# Fitting a minibinder to the helices of an IS200-like domain

The starting design is a 71-residue minibinder that lays three strands across the helices of its target, a transposase IS200-like domain-containing protein from an unclassified Okeania. All structures and binding outcomes here are computed, not measured.

Target: MPRLPRNLPSNCTFHITVRCNNKEFNLAKRATRELLLEVIAKAKKKFEFKLYGLCIMRNHIHYLLAPENPEELPKLMHWLNWYSAMVLNQFLNRTGHFWEQRYFSQAISNNDSDRILKTLRYIHANPKAAGLRLGFTYAFSNYGSYAQLTDDGLTE

Starting design: DEEEKLFRLALSFLKENGFSSKEFNVKIIETDEGGLVVVIIDVKVSKSQRKRLMKLAEENIKLPVKIVYMF

A model of the two together, with the target as the first chain:
Amino acid sequence: MPRLPRNLPSNCTFHITVRCNNKEFNLAKRATRELLLEVIAKAKKKFEFKLYGLCIMRNHIHYLLAPENPEELPKLMHWLNWYSAMVLNQFLNRTGHFWEQRYFSQAISNNDSDRILKTLRYIHANPKAAGLRLGFTYAFSNYGSYAQLTDDGLTE
Amino acid sequence: DEEEKLFRLALSFLKENGFSSKEFNVKIIETDEGGLVVVIIDVKVSKSQRKRLMKLAEENIKLPVKIVYMF
Repeated sequence: MPRLPRNLPSNCTFHITVRCNNKEFNLAKRATRELLLEVIAKAKKKFEFKLYGLCIMRNHIHYLLAPENPEELPKLMHWLNWYSAMVLNQFLNRTGHFWEQRYFSQAISNNDSDRILKTLRYIHANPKAAGLRLGFTYAFSNYGSYAQLTDDGLTE
Repeated sequence: DEEEKLFRLALSFLKENGFSSKEFNVKIIETDEGGLVVVIIDVKVSKSQRKRLMKLAEENIKLPVKIVYMF
């Protein structure tokens, strides 16, 4: 897919989908979700971005996030995917690529609040199996697969 | 607690071997088999140092320990 020119304003939000390599279900275990949350927490200290939505499925993850500078998205995603792959592969005793090399990315203008809300609802209405246990209680949850979305100190 | 014990133990080990105290993280996570202490080391540690650190953790930490090396 050809990339759009990067002349967007600094107030973009991105819907990102990252998939496990070969569609494997390597995110099903509770421990992988906990470790992934720790990696995301480290990313929040390393990069400037807001995380509005997070949903961890058994074979992919959805983010709804906004880097302070949209041009930094490739650096953020490269680090996130590299660090999490190293941690999760070692935890699971895997070798090879943990993630598919390409991820889905869709930019949404922050002025399009209807699109942002629809995307957030889509993310939370499509759980497949795993759940997301977050550190603090929020009103969010994934109902189809035992997942709950709670206050995690990570999302806005 | 076990998280603080492992943090202090890893801190001492890494400093004695010339590494910065800021180059690791410790977290207890919940698994189906109970608590697991995970250490993520952000500096390159030799194979012999990895073996020594794991032995030290096994001798002093009651929970299972997993050590992840980023380099």

The binder's I29, L36, V38, I40, V68 and M70 cover a largely hydrophobic surface that includes the target's L35, Y83, V87 and F91. Binder K27 and D42 form salt bridges with target E38 and K42, respectively. Each candidate makes its substitutions in the template, the best design so far.

## Across the three strands

Does V38I give the target a stronger partner than the template? No, the prediction is an equivalent one. Valine and isoleucine both rest against target L35 from the second strand, and the extra carbon finds no new partner.

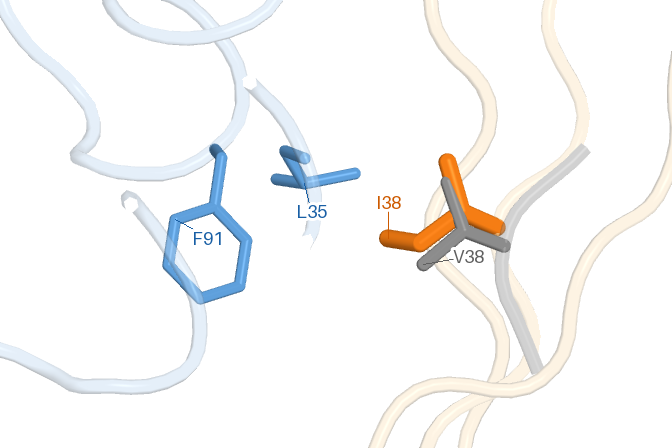
V38I near target L35 and F91, with the old side chain gray, the new one orange and target residues blue. Each close-up shows one of several predicted models, with close polar atoms joined by dashes; the description keeps to bonds found in a majority of the models.

Gain, loss or no change from K27R with M70I? No predicted change. Arginine preserves the first strand's salt bridge to target E38, while isoleucine on the third strand keeps target W82 and Y83 but gives up M86.

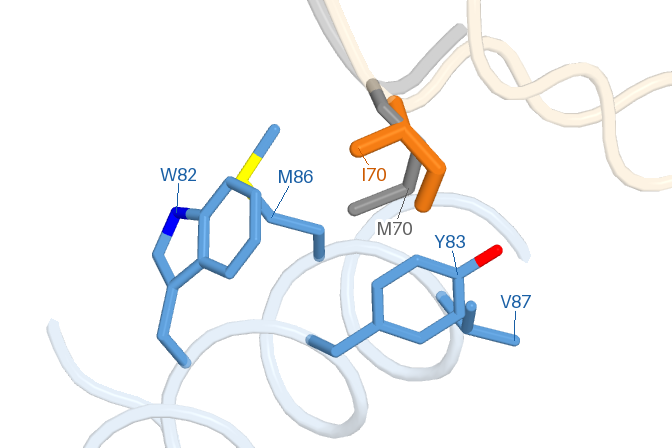
M70I beside target W82, Y83, M86 and V87.

Where does Y69S stand against the template? Behind it, as modelled. This third-strand position hydrogen-bonds to target Q90 through its backbone, so serine keeps that bond. Binder R50 gains a bond to Q90, but contacts with target R30 and W82 lapse, suggesting that tyrosine helps seat the binder indirectly.

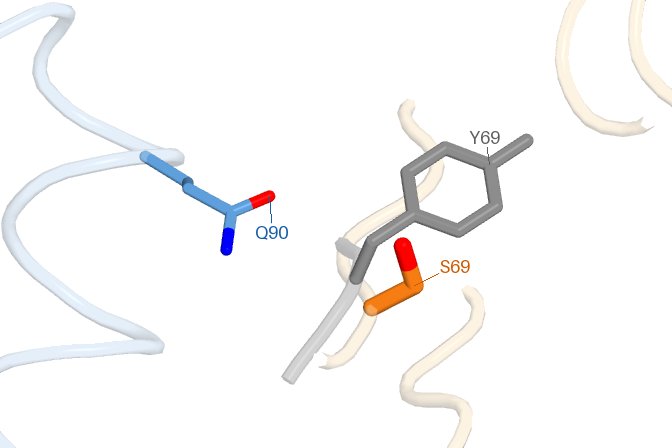
Y69S beside target Q90.

Do L36I, D42S and M70L together make a stronger partner? No, a much weaker one is predicted. The binder moves, and position 36 loses target F91. Serine cannot replace the loop aspartate's salt bridge to target K42, and its bond to Y83 goes too. Leucine at 70 now meets target E38, Y83 and V87. Any of these changes could contribute.

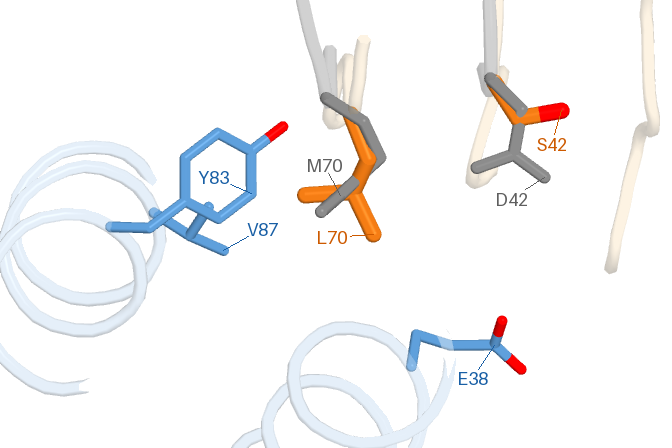
M70L and D42S near target E38, Y83 and V87, with the old binder laid onto the new pose.

Is the combination of I29F, L36E and F71Q a gain, a loss or neither? A large computed loss. In a shifted pose, phenylalanine at 29 keeps target E34 and L35 but loses A31, and the terminal glutamine trades contact with target W82 for a backbone bond to Y83. Glutamate at 36 leaves target F91, plausibly because a charge suits that ring poorly.

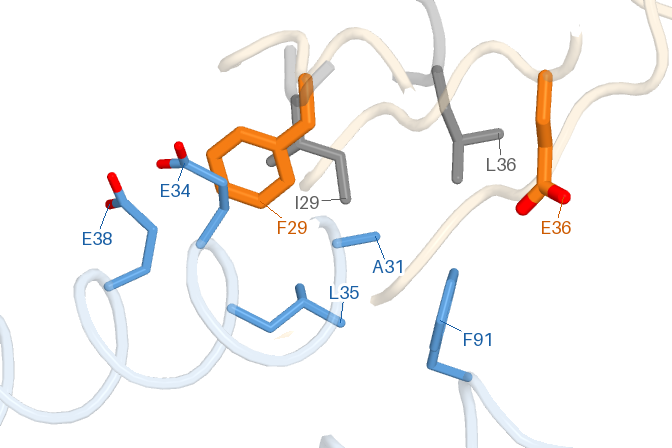
I29F and L36E near target A31, E34, L35, E38 and F91.

How does a candidate with N25W, I29M and K66T compare? It is predicted to be level with the template. Where the loop asparagine only grazes target K42, tryptophan lies against E38 and K42 and hydrogen-bonds to Y83. However, methionine loses target E34, and threonine drops lysine's bond to the target's Q90 backbone, so gains and losses may cancel.

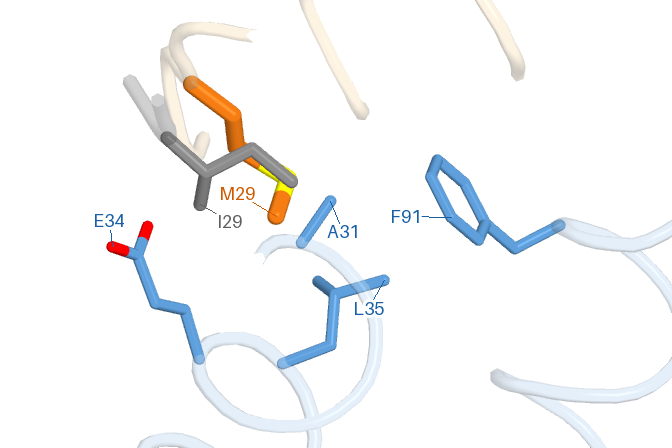
I29M among target A31, E34, L35 and F91.

## Around the target's Y83

Would N25R, I40R and D42K offer a stronger partner? No, a far weaker one in the prediction, which cannot place the binder reliably. All three add positive charge near target K42 or Y83. Replacing a salt-bridging acid with lysine, and the isoleucine covering target Y83 and V87 with arginine, probably brings repulsion and buried charge.

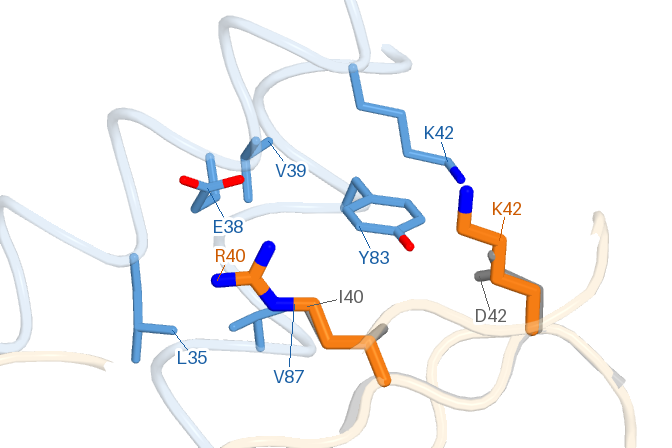
I40R and D42K laid onto the earlier pose, near target L35, E38, V39, K42, Y83 and V87.

Gain, loss or no change from M70L alone? A large predicted loss. The side chain exchanges target W82 for V87, binder V68 loses V87, and hydrogen bonds to target Y83 and Q90 disappear. Since isoleucine is tolerated alongside K27R, the problem seems to be leucine's particular shape. It may also explain some of the earlier loss with L36I and D42S.

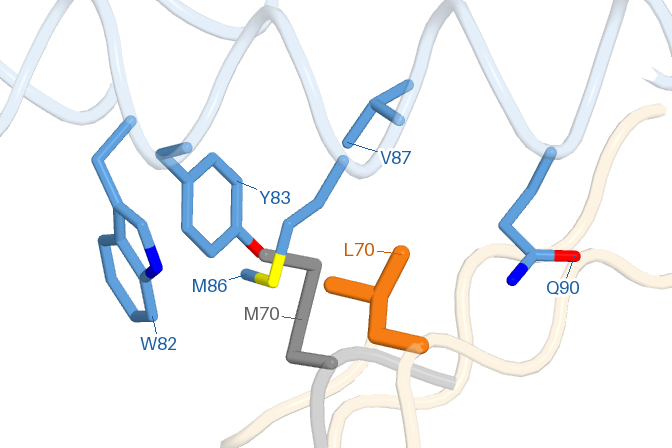
M70L among target W82, Y83, M86, V87 and Q90.

## The interface and its outskirts

Where do F19L and S48E leave the design? Ahead in the prediction, and this becomes the template. Neither the loop position 19 nor the helix position 48 holds a lasting target contact before or after, so the effect is presumably indirect. The binder resettles: V37 replaces L36 against target F91, V38 leaves target L35, and D32 and K66 bond to the target's backbone at R30 and F91, respectively.

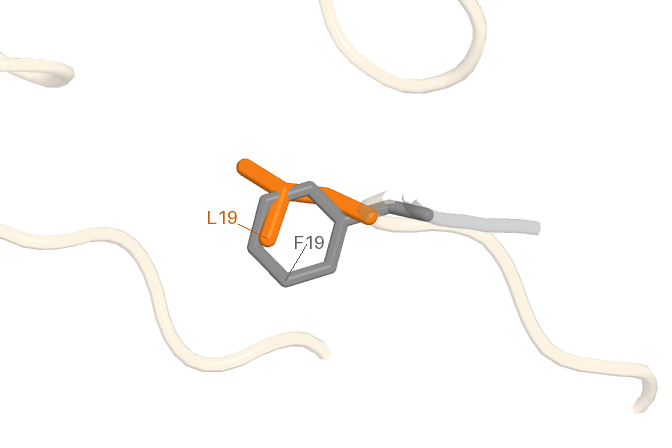
F19L, with the old binder laid onto the new pose and no target residue close enough to draw.

Do K27M, I29S and V68S make a stronger partner? No, a far weaker one is expected, with no dependable binding position. Methionine cannot form the salt bridge to target E38. The small, polar serines likely uncover the target's L35 and F91, which isoleucine and valine shield.

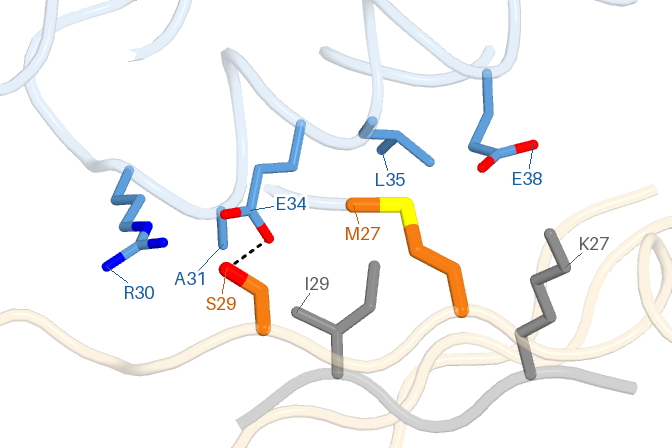
I29S and K27M near target R30, A31, E34, L35 and E38.

What comes of K27R with V39Y: gain, loss or no change? A large computed loss, again without a trustworthy pose. Binder V39 touches target L35 in this template, and tyrosine may be too bulky there. Arginine's earlier tolerance points toward the tyrosine, although that result comes from a different pose.

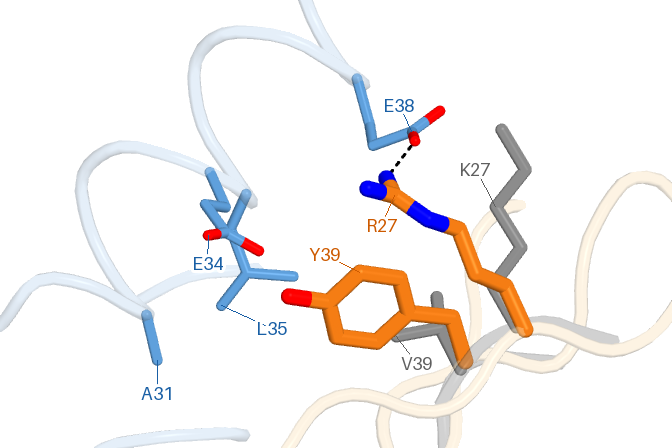
Binder V39Y and K27R near target A31, E34, L35 and E38.

Where does K27N with Y69S stand? Far behind the template, as modelled. Neutral asparagine still touches target E38 but loses the salt bridge, and serine, already unfavorable alone, again keeps the backbone bond to target Q90. The binder slides, recovering several starting contacts while its V37 and V68 lose target F91.

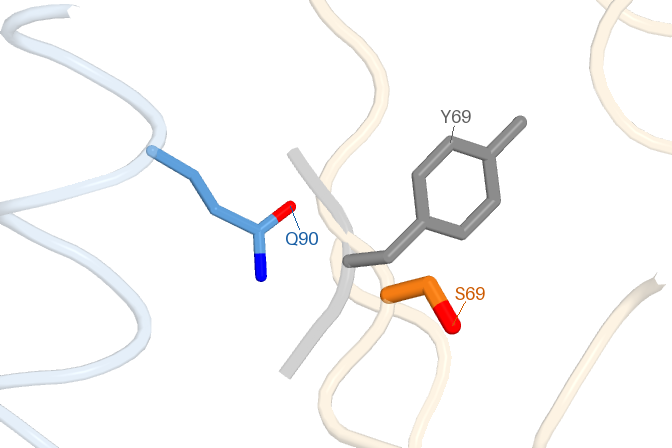
Y69S beside target Q90, with the old binder laid onto the new pose.

Does V37I with I41V, both on the second strand, yield a stronger partner? No, a much weaker one is predicted. Position 37 still meets target F91, and position 41 loses only a faint touch on target E38. These contacts do not explain so large a drop.

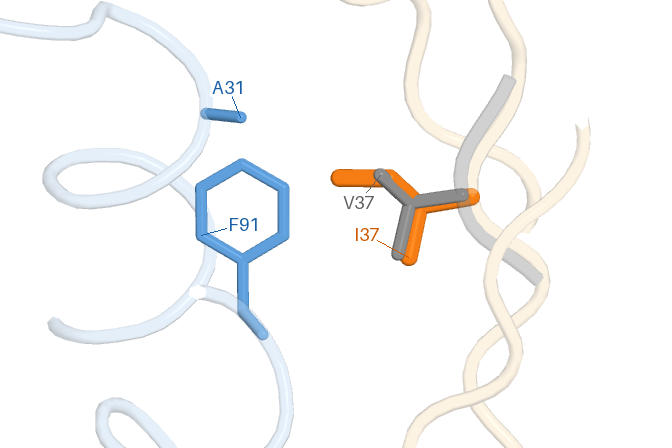
V37I near target A31 and F91.

Gain, loss or no change from S21P? A large modelled loss. Neither residue engages the target from this loop, but proline restricts the backbone, which may be why the binder shifts. New salt bridges form to target K42 and E34, while binder I29 leaves target L35 and V37 leaves F91.

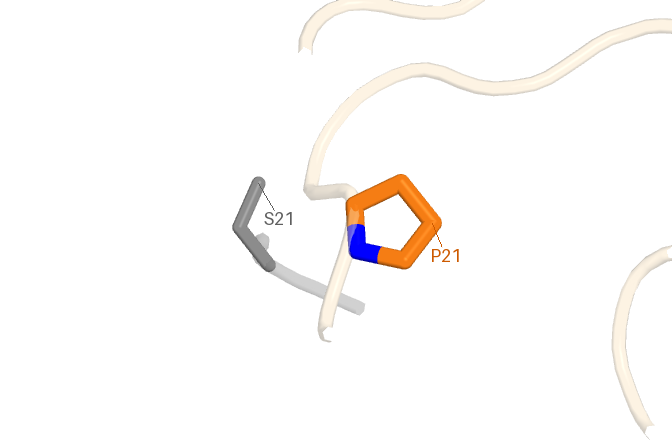
S21P, with the old binder laid onto the new pose and no target residue close enough to draw.

## From the target's E38 to its F91

How does I41K compare with the template? It comes out ahead in the prediction and is carried forward. Isoleucine only brushes target E38, whereas lysine forms a salt bridge with it, joining binder K27. With no other substitution involved, this charge pairing is the likely reason.

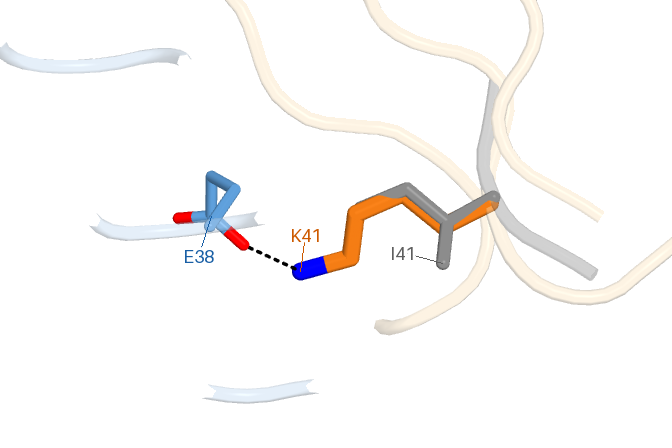
I41K beside target E38.

Do K62G, K66F and F71P give the target a stronger partner? Yes, a stronger one is predicted, and it becomes the template. Phenylalanine at 66 gives up lysine's backbone bond to target F91 but offers a ring against that aromatic side chain, which binder T31 now reaches too. The terminal proline keeps a backbone bond to target Y83 and adds one to K42. Loop position 62 stays out of contact, and no single substitution can take the credit.

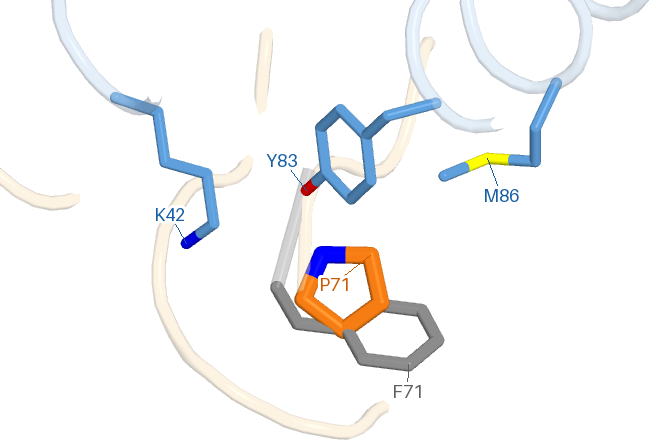
F71P near target K42, Y83 and M86.

Is T31V with D32R a gain, a loss or no change? A large computed loss. Valine at 31 leaves target F91 and only skims R30. Arginine loses the loop aspartate's hydrogen bond to the target's R30 backbone, and may be repelled by the target's basic K29 and R30. Binder I29 also loses target A31.

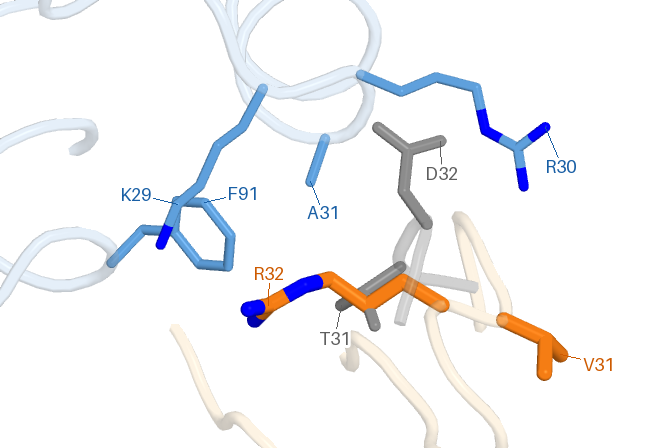
D32R and T31V near target K29, R30, A31 and F91.

## What this target wants

The best design carries F19L, S48E, I41K, K62G, K66F and F71P. It is predicted to bind far better than the start, with a confidently modelled interface.

Final design: DEEEKLFRLALSFLKENGLSSKEFNVKIIETDEGGLVVVIKDVKVSKEQRKRLMKLAEENIGLPVFIVYMP

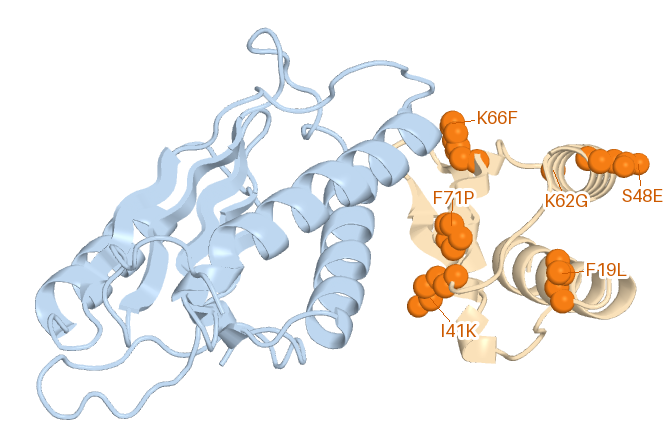
The final complex, with the target pale blue, the binder pale orange and side chains that differ from the start as orange spheres.

The predictions favor hydrophobic cover on the target's helices. Binder I29 and V68 cover target L35, while T31, V37, F66 and V68 surround target F91. Binder M70 spans target E38, V39, Y83 and V87.

Around this patch they favor matched polar groups: positive side chains at binder 27 and 41 for target E38, aspartate at 42 for target K42, and aspartate at 32 for the target's R30 backbone. Binder Y69 and P71 add backbone hydrogen bonds, and tyrosine is preferred to serine at 69 even though both make that bond.

The clearest things to avoid, each tested alone, are leucine at 70, proline at 21 and serine at 69. Combined substitutions also caution against removing the matched charges, putting polar residues over the hydrophobic patch, or adding bulk at binder 39.